The target is a bacterial cyclic nucleotide-binding domain-containing protein, possibly represented here by a single domain. Its site is a largely helical surface on which hydrophobic side chains are bordered by charged ones.

Target sequence: MRRPDPDFTKYADFFDKKNIKEYKAGEYVFQKGDKGDCMFVVLDGQVEVVAEDRVLSVIEKGYIFGEMALIDSSPRSADVRALSDCTLASIDEYAFRFLVKRMPNFTLDILSVMANRLRSVNASLHLHH

Starting minibinder, 89 residues: MSDDDDDDDELRERRASNLEALDEFIDAVAEFLENPDDPEVRRKYREAAEKMKRKLEEMSKDIGPDELPSWLRFVLAVIEEMERELLGQ

The two are predicted to dock like this:
């Protein structure tokens, strides 16, 4: 049985307050081509991922984004902007390793979100049969 | 009837197979976290992790390590960290 999508706000007490920032609707969190050294958790509100003038996905409270730049050091591959006023926590490599070590369920939660995101991306490629 | 573009069909099947392996790995991790001392649960985790590692190696031979999907590189990094910190290996 598949577990429901996790709510990453349960890890909020372990995020350093200096890494929690508020964004106003329409404000960019990052843009395609920016250097990335962290991933994000949506603590409140929503953001949208935009590539080539298309909204690829909406990331809601409790979910993560931007994890690829943390892993492969590549530039951000899309724009991410606040869809509503939102509060985000940033997680750099040190914080990521700390969470995996001290909070093993964090690893399971990330893997679950990654799998569900890959399913959503495959559906958006218009494979109808 | 399928199109004659075998490359697109192979990519679609590869993605589906990778998602199945990831789901199996996630289930194995969940069982391990609930019953970490059970030898069968530990063996199931090691088998699922090895399967994911083999898929990464096979893709690296086909397309080169710099062209691997980022999600697969992320999963490998998570596996390595779990083995280092949680299994004592």
């Amino acid at each position: 049985m598949r577990r429901p999508d996790p709510d990453f706000t349960k890890y909020a007490d372990f995020f350093d307050k200096k890494n929690i920032k508020e964004y106003k609707a329409g404000e960019y969190v990052f843009q395609k081509g920016d250097k990335g050294d962290c991933m994000f958790v949506v603590l409140d509100g929503q953001v949208e991922v935009v590539a080539e003038d298309r909204v690829l996905s909406v990331i809601e409270k409790g979910y993560i984004f931007g994890e690829m730049a943390l892993i492969d050091s590549s530039p951000r591959s899309a724009d991410v902007r606040a869809l509503s006023d939102c509060t985000l926590a940033s997680i750099d490599e040190y914080a990521f390793r700390f969470l995996v070590k001290r909070m093993p369920n964090f690893t399971l939660d990330i893997l679950s979100v990654m799998a569900n995101r890959l399913r959503s991306v495959n559906a958006s490629l218009h494979l109808h049969h | 009837m399928s199109d004659d573009d075998d490359d697109d069909d192979e990519l679609r099947e590869r993605r589906a197979s990778n998602l199945e392996a990831l789901d199996e790995f996630i289930d194995a991790v969940a069982e391990f976290l609930e019953n970490p001392d059970d030898p069968e649960v530990r063996r199931k985790y090691r088998e699922a992790a090895e399967k994911m590692k083999r898929k990464l190696e096979e893709m690296s031979k086909d397309i080169g390590p710099d062209e691997l999907p980022s999600w697969l590189r992320f999963v490998l990094a998570v596996i390595e960290e779990m083995e280092r910190e949680l299994l004592g290996q």

None of these binders has been made or assayed; all structures and binding effects are computed predictions.

The starting design uses its first and third helices. In helix 1, Leu19, Leu22, Phe25, Ile26, Val29, Ala30 and Leu33 follow the target helix from Pro104 to Arg119. In helix 3, Phe74 sits in a hydrophobic patch around target Phe96, and Glu81 pairs with target Arg97. Each variant is built on and compared with the running best, initially this design. Changes always refer to the binder.

F74M replaces the helix 3 ring that lies against target Ile71, Phe96, Ile110 and Met114. Predicted binding is essentially unchanged, and the change is not kept. Methionine retains these partners and adds target Glu67, suggesting that a flexible hydrophobic chain can stand in for the ring.

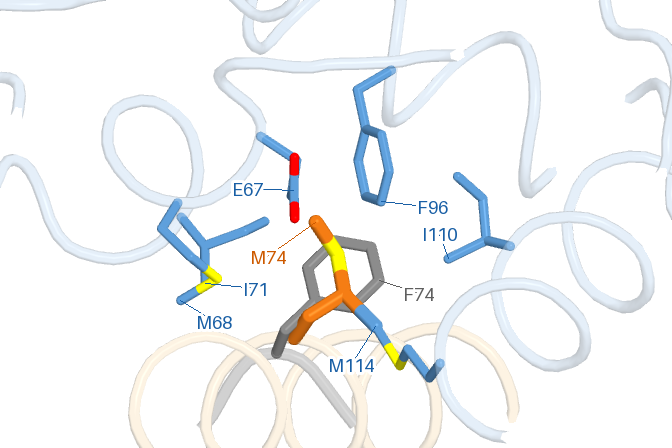
F74M, with the old side chain gray, the new one orange, and target residues including Ile71, Phe96 and Met114 blue. Each close-up shows one of several predicted models, with close polar atoms joined by dashes; a bond that most other predictions lack is treated as absent in the text.

D8R reverses a charge early in helix 1, where the aspartate has no stable partner on the target. The predicted effect is neutral, so Asp8 stays. The arginine also makes no lasting contact, which probably explains the indifference.

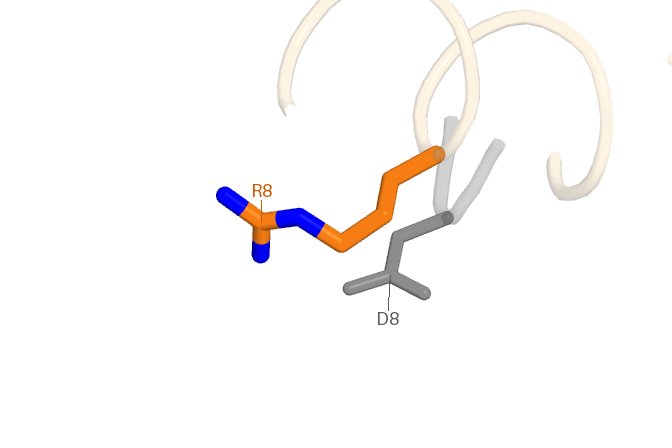
D8R, with the old binder superposed on the new pose and no target residue near enough to draw.

I26V shortens a helix 1 side chain resting on target Leu111. The modelled interaction is about as strong as before, and the running best stands. Valine still reaches that leucine, so the extra methyl group appears dispensable.

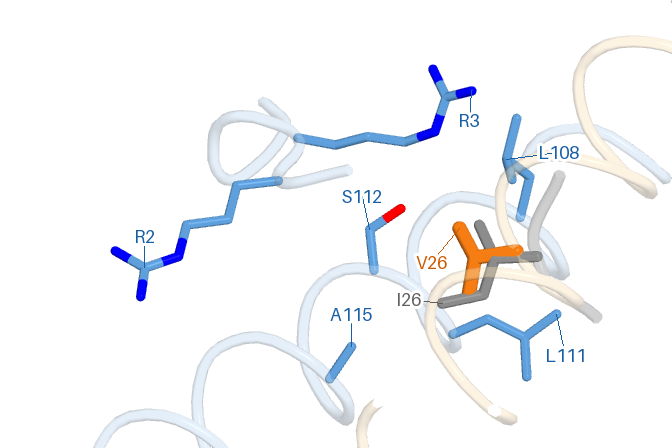
I26V near target Leu108, Leu111 and Ala115.

L33S/R73Y/F74I/E85F alters both contact helices. Binder Leu33 meets target Pro104, Asn105 and Leu108; Arg73 grazes target Ile71 and Asp72; Phe74 fills the hydrophobic patch; and Glu85 lies against target Lys101. Predicted binding is reduced, and the variant is dropped. It cannot be placed reliably on the target, so contacts offer no explanation, although losing the leucine's nonpolar surface may contribute.

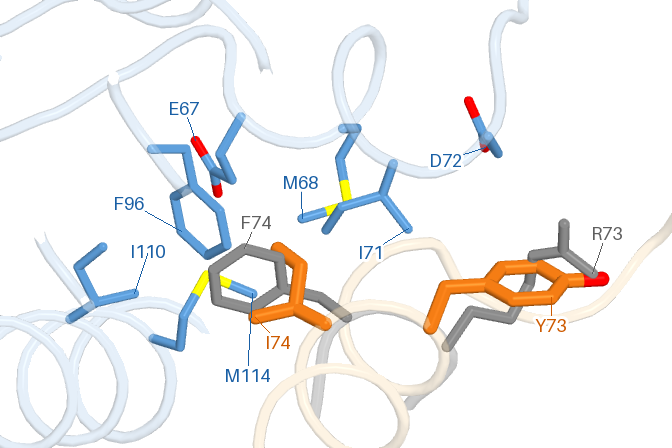
F74I and R73Y, overlaid on the earlier pose, with target Ile71, Asp72 and Phe96.

In D27W/E81P/R84S, binder Asp27 starts out brushing target Arg2, Glu81 pairs with target Arg97 and touches Val100, and binder Arg84 sits near the like charge of that same arginine. The variant is expected to be a weaker binder and is set aside. Its placement is uncertain, but proline, which lacks a backbone amide hydrogen, could disrupt helix 3.

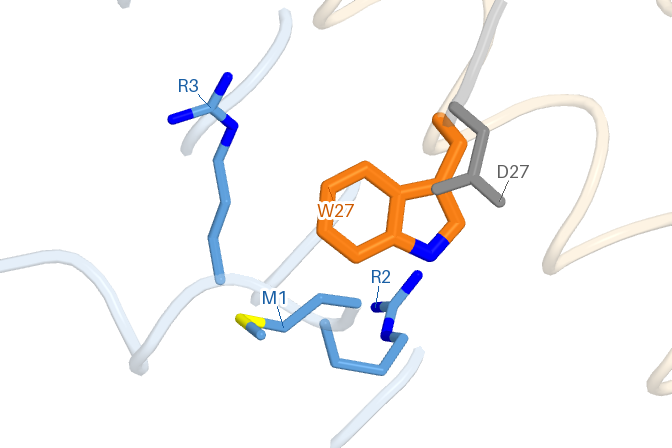
D27W, overlaid on the earlier pose, beside target Met1, Arg2 and Arg3.

R15E/F25M/V29I/F74L changes Arg15, at the fringe of target Asn122 and Leu125; Phe25 and Val29, on target Leu111 and Leu108 respectively; and Phe74 in the patch. Predicted binding stays about level, and nothing is carried forward. Binder Met25 loses steady contact and Leu74 keeps only target Phe96, while a new salt bridge from binder Asp27 to target Arg3 may compensate.

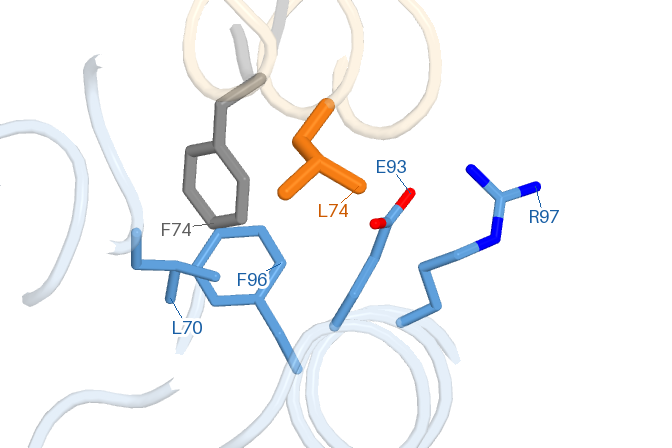
F74L, with the old binder superposed on the new pose, near target Leu70, Phe96 and Arg97.

A77F enlarges a helix 3 alanine that makes no consistent target contact. The change is predicted to improve binding and joins the running best. The ring reaches target Ile71, Phe96 and Arg97. One helical turn from binder Phe74, it probably covers a part of the same hydrophobic patch that alanine is too short to bury.

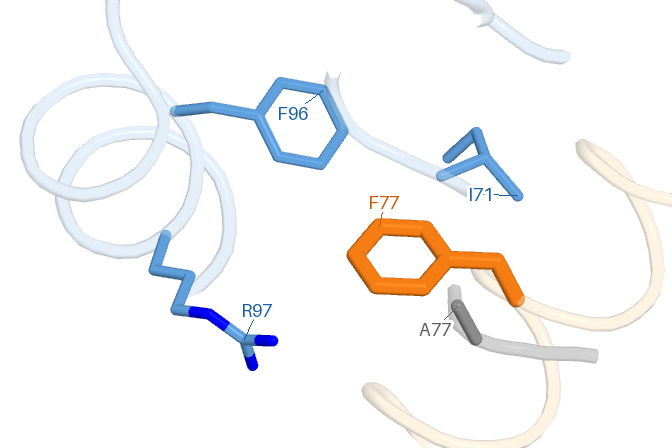
A77F with target Ile71, Phe96 and Arg97.

R12Q/F25R/F74H replaces Arg12, which has no steady partner, Phe25 on target Leu111, and Phe74 in the patch. The predicted effect is strongly negative, and the variant is discarded. No dependable arrangement of the complex emerges. Putting polar groups at two hydrophobic contacts is a plausible cause, since burying them means stripping away their water.

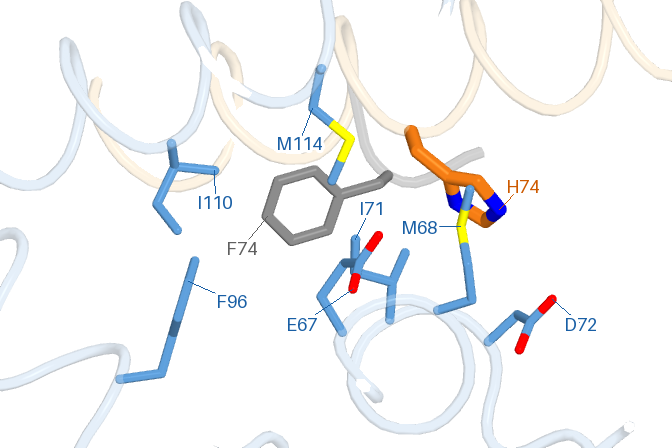
F74H among target Ile71, Phe96, Ile110 and Met114.

R15L/D23E/S70N/V75I involves Arg15, lightly touching target Leu118 and Val121; Asp23, paired with target Arg119; Ser70, on target Met68; and Val75, which has no firm contact in the running best. Predicted binding is effectively unchanged, and the set is not adopted. Binder Glu23 preserves the salt bridge, Asn70 stays on target Met68, and Ile75 reaches target Met114. Added contact evidently need not bring a predicted gain.

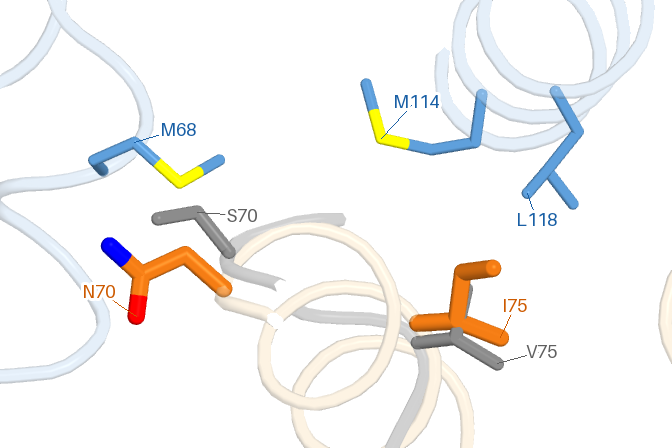
S70N and V75I with target Met68, Met114 and Leu118.

R12Q/R15M/F77H/E81K changes two arginines with little or no target contact, Phe77 on target Ile71, Phe96 and Arg97, and Glu81, the partner of target Arg97. The modelled interaction gets weaker, so the running best is retained. Binder Gln12 hydrogen-bonds to target His126 and Met15 meets target Asn122, but His77 disengages and Lys81 touches target Val100 without the salt bridge. The helix 3 losses likely outweigh the helix 1 gains.

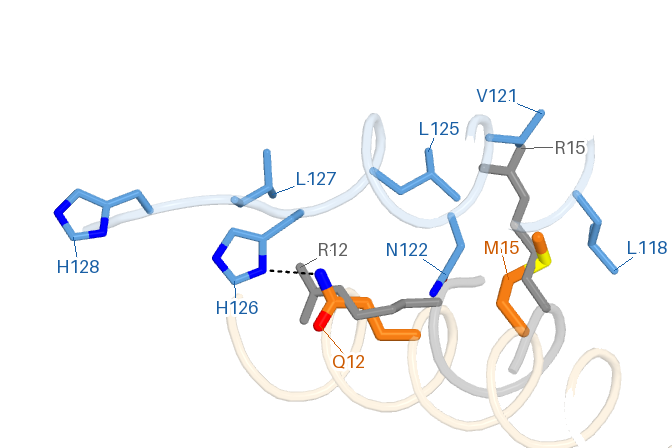
R15M and R12Q near target Asn122, Leu125 and His126.

S70R/W71Q/E85V alters both ends of helix 3, where the old residues contact target Met68, Leu118 and Lys101, respectively. Predicted binding is greatly improved, and all three changes are carried forward. Binder Arg70 remains on target Met68, Gln71 lies along target Met114, Arg117 and Leu118, and Val85 covers target Val100 and Lys101. Binder Leu72 also gains target Leu118. The helix may seat more closely, though no single change can be credited.

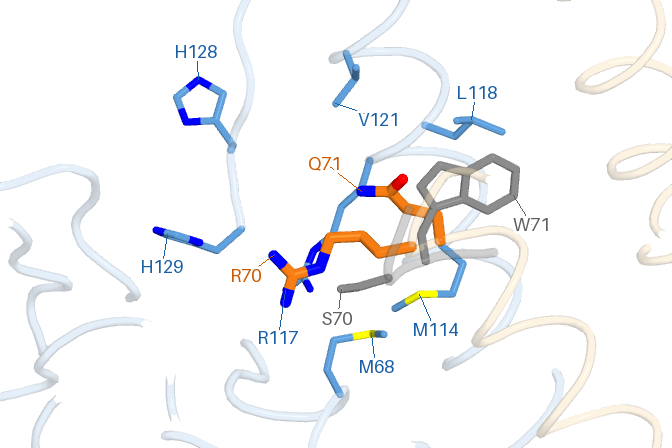
W71Q and S70R with target Met68, Met114, Arg117 and Leu118.

D27E/V29A/R70Q affects Asp27, now bonded to the target's Met1 backbone and paired with its Arg3; Val29, on target Leu108 and Leu111; and Arg70, on target Met68. The predicted effect is negligible, and the variant is not kept. Binder Glu27 and Ala29 lose their contacts, while Gln70 holds its place. This suggests that the lost contacts are secondary and that position 70 need not be charged.

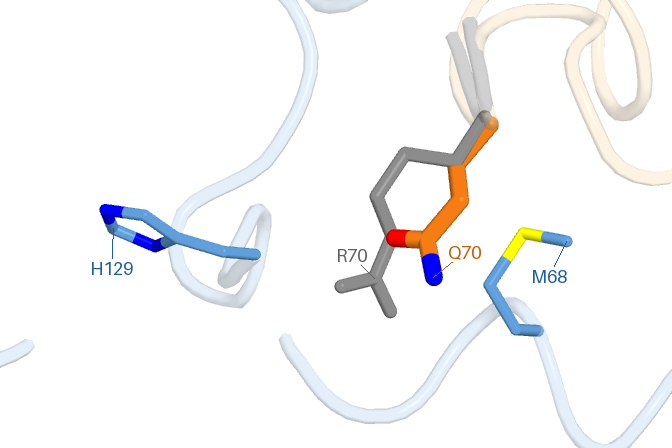
R70Q with target Met68 and His129.

D8R/E13K/S17K/L19I makes three noncontacting helix 1 positions basic and replaces Leu19, which rests on target Leu118 and Arg119. This variant is expected to be a stronger binder and becomes the running best. Binder Ile19 keeps the same partners, Arg8 hydrogen-bonds to target His129, Leu11 meets target Leu125, and Arg12 gains a backbone hydrogen bond with target Asn122. Closer engagement of the target's C-terminal end may be responsible. Because D8R alone is neutral in the starting design, any benefit from it probably depends on other changes.

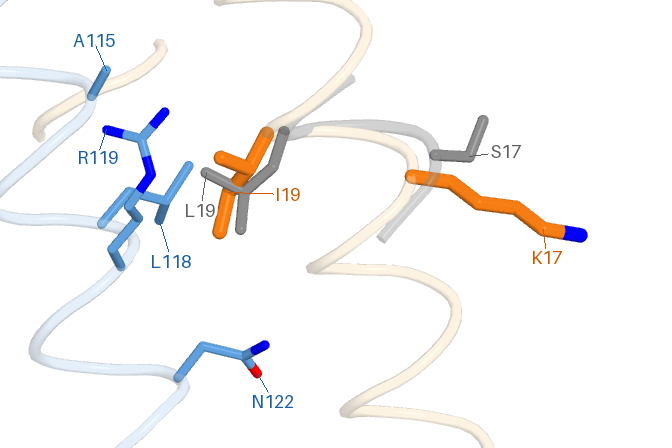
L19I and S17K with target Ala115, Leu118, Arg119 and Asn122.

R8G/R12S/I19L/F74K replaces Arg8 on target His129, Arg12 on target Asn122, Leu125 and His126, Ile19 on target Leu118 and Arg119, and Phe74 in the patch. Predicted binding is sharply reduced, and the changes are dropped. Binder Gly8 and Ser12 largely release the target's C-terminal end. Lys74 forms a salt bridge with target Glu67, but loses target Leu70, Phe96 and Ile110 and approaches the positive charge of target Arg117. The new ion pair apparently cannot repay the combined losses.

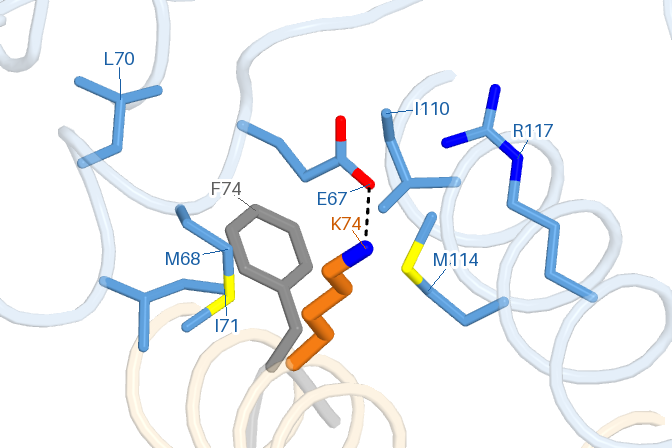
F74K among target Glu67, Ile71, Met114 and Arg117.

R12T/V78P/M82I/V85I changes Arg12 at the target's C-terminal end, Val78 on target Thr107 and Leu111, Met82 on target Thr107, and Val85 on target Arg97, Val100 and Lys101. The modelled interaction gets much weaker, and the variant is set aside. The binder shifts, Pro78 makes no stable contact, and Thr12 only skims target His126. Proline within helix 3 is again a suspect, though its effect is not isolated.

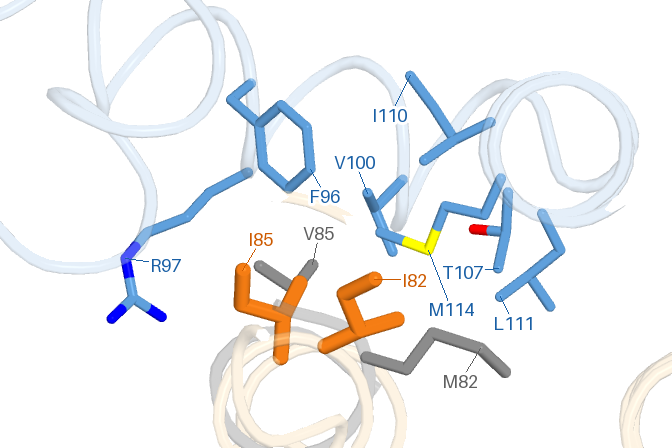
V85I and M82I, with the old binder superposed on the new pose, near target Arg97, Val100 and Thr107.

F25M/P69L/V85H replaces Phe25 on target Leu111, the loop residue Pro69 on target Leu118, and Val85 beside target Val100. It is predicted to impair binding severely and is not adopted. The complex is too uncertain for its contacts to be read. Since F25M is tolerated in an earlier combination, a loosened loop or a bulky polar ring at position 85 seems the likelier cause.

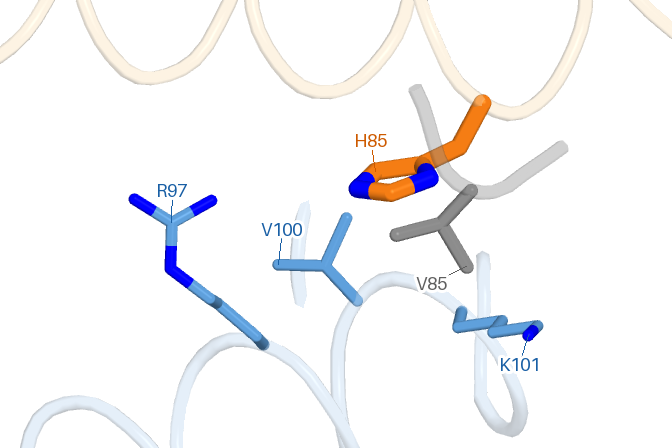
V85H with target Arg97, Val100 and Lys101.

L22A trims the helix 1 leucine that sits against target Ala115. The result is expected to be a much weaker binder, so Leu22 stays. Alanine no longer reaches the target, and binder Arg12, Asp27 and Val29 each lose an interaction. The leucine probably fills the space over the small target residue and steadies the whole helix.

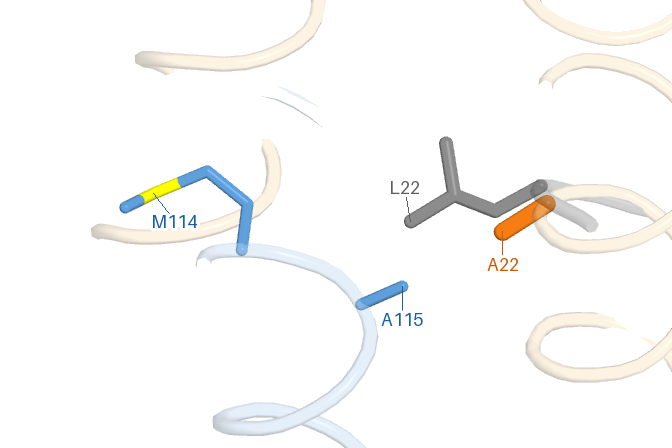
L22A opposite target Met114 and Ala115.

L86V shortens a residue late in helix 3 that touches target Val100 and Pro104. Predicted binding is about the same, and the leucine is retained. Valine keeps only target Val100, which binder Met82 now also meets, so this edge seems able to adjust.

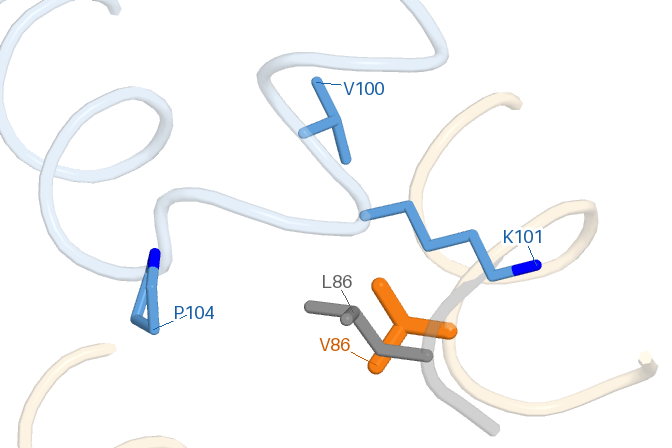
L86V with target Val100, Lys101 and Pro104.

M82L puts a branched side chain in place of the methionine on target Thr107. The predicted effect is negative, and Met82 remains. Leucine still touches the threonine, but binder Val78, Glu81 and Val85 lose contact with target Thr107, Phe96 and Arg97, respectively. An unbranched chain may allow its neighbours to settle more closely.

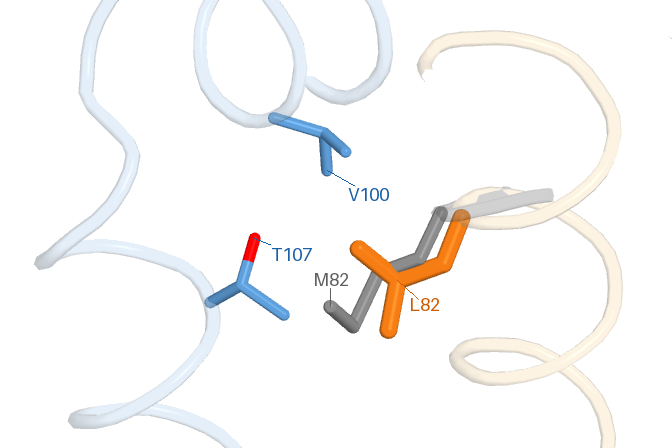
M82L with target Val100 and Thr107.

The overall best design carries A77F, S70R/W71Q/E85V and D8R/E13K/S17K/L19I. Its predicted binding is greatly improved over the start, and its interface is modelled with confidence.

Final sequence: MSDDDDDRDELRKRRAKNIEALDEFIDAVAEFLENPDDPEVRRKYREAAEKMKRKLEEMSKDIGPDELPRQLRFVLFVIEEMERVLLGQ

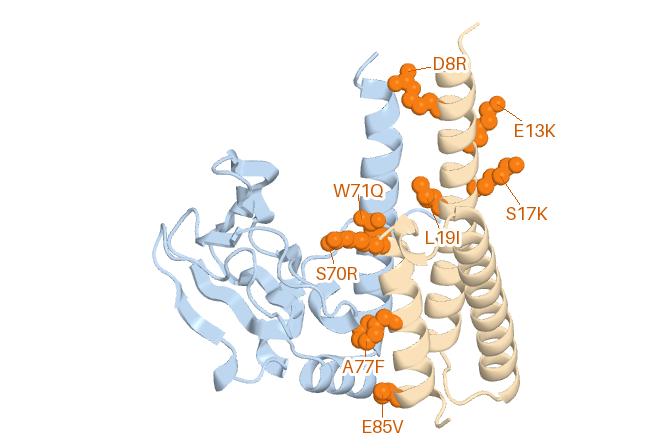
The final complex, with the target pale blue, the binder pale orange, and side chains that differ from the start as orange spheres.

The predictions favor a binder that lays two hydrophobic helical faces across this target. The clearest preferences, each from a single change, are leucine over alanine at binder position 22, facing target Ala115; phenylalanine over alanine at 77, against target Ile71 and Phe96; and methionine over leucine at 82, on target Thr107. Position 74 suits a large nonpolar side chain, with phenylalanine and methionine about equal. Binder Phe25, Ile26 and Val78 cover target Leu111, while positions 26, 29 and 86 tolerate smaller residues.

Around this core, the favored design pairs acidic residues at 23 and 81 with target Arg119 and Arg97. It also has Arg70, Gln71 and Val85 in helix 3, and a more basic helix 1 reaching the target's C-terminal end, although these features are supported only as groups and glutamine serves about as well at 70. The predictions argue against proline inside helix 3, polar or charged replacements for the rings at 25, 74 and 77, and charge reversal at 81, with the caution that each of these appears only alongside other changes.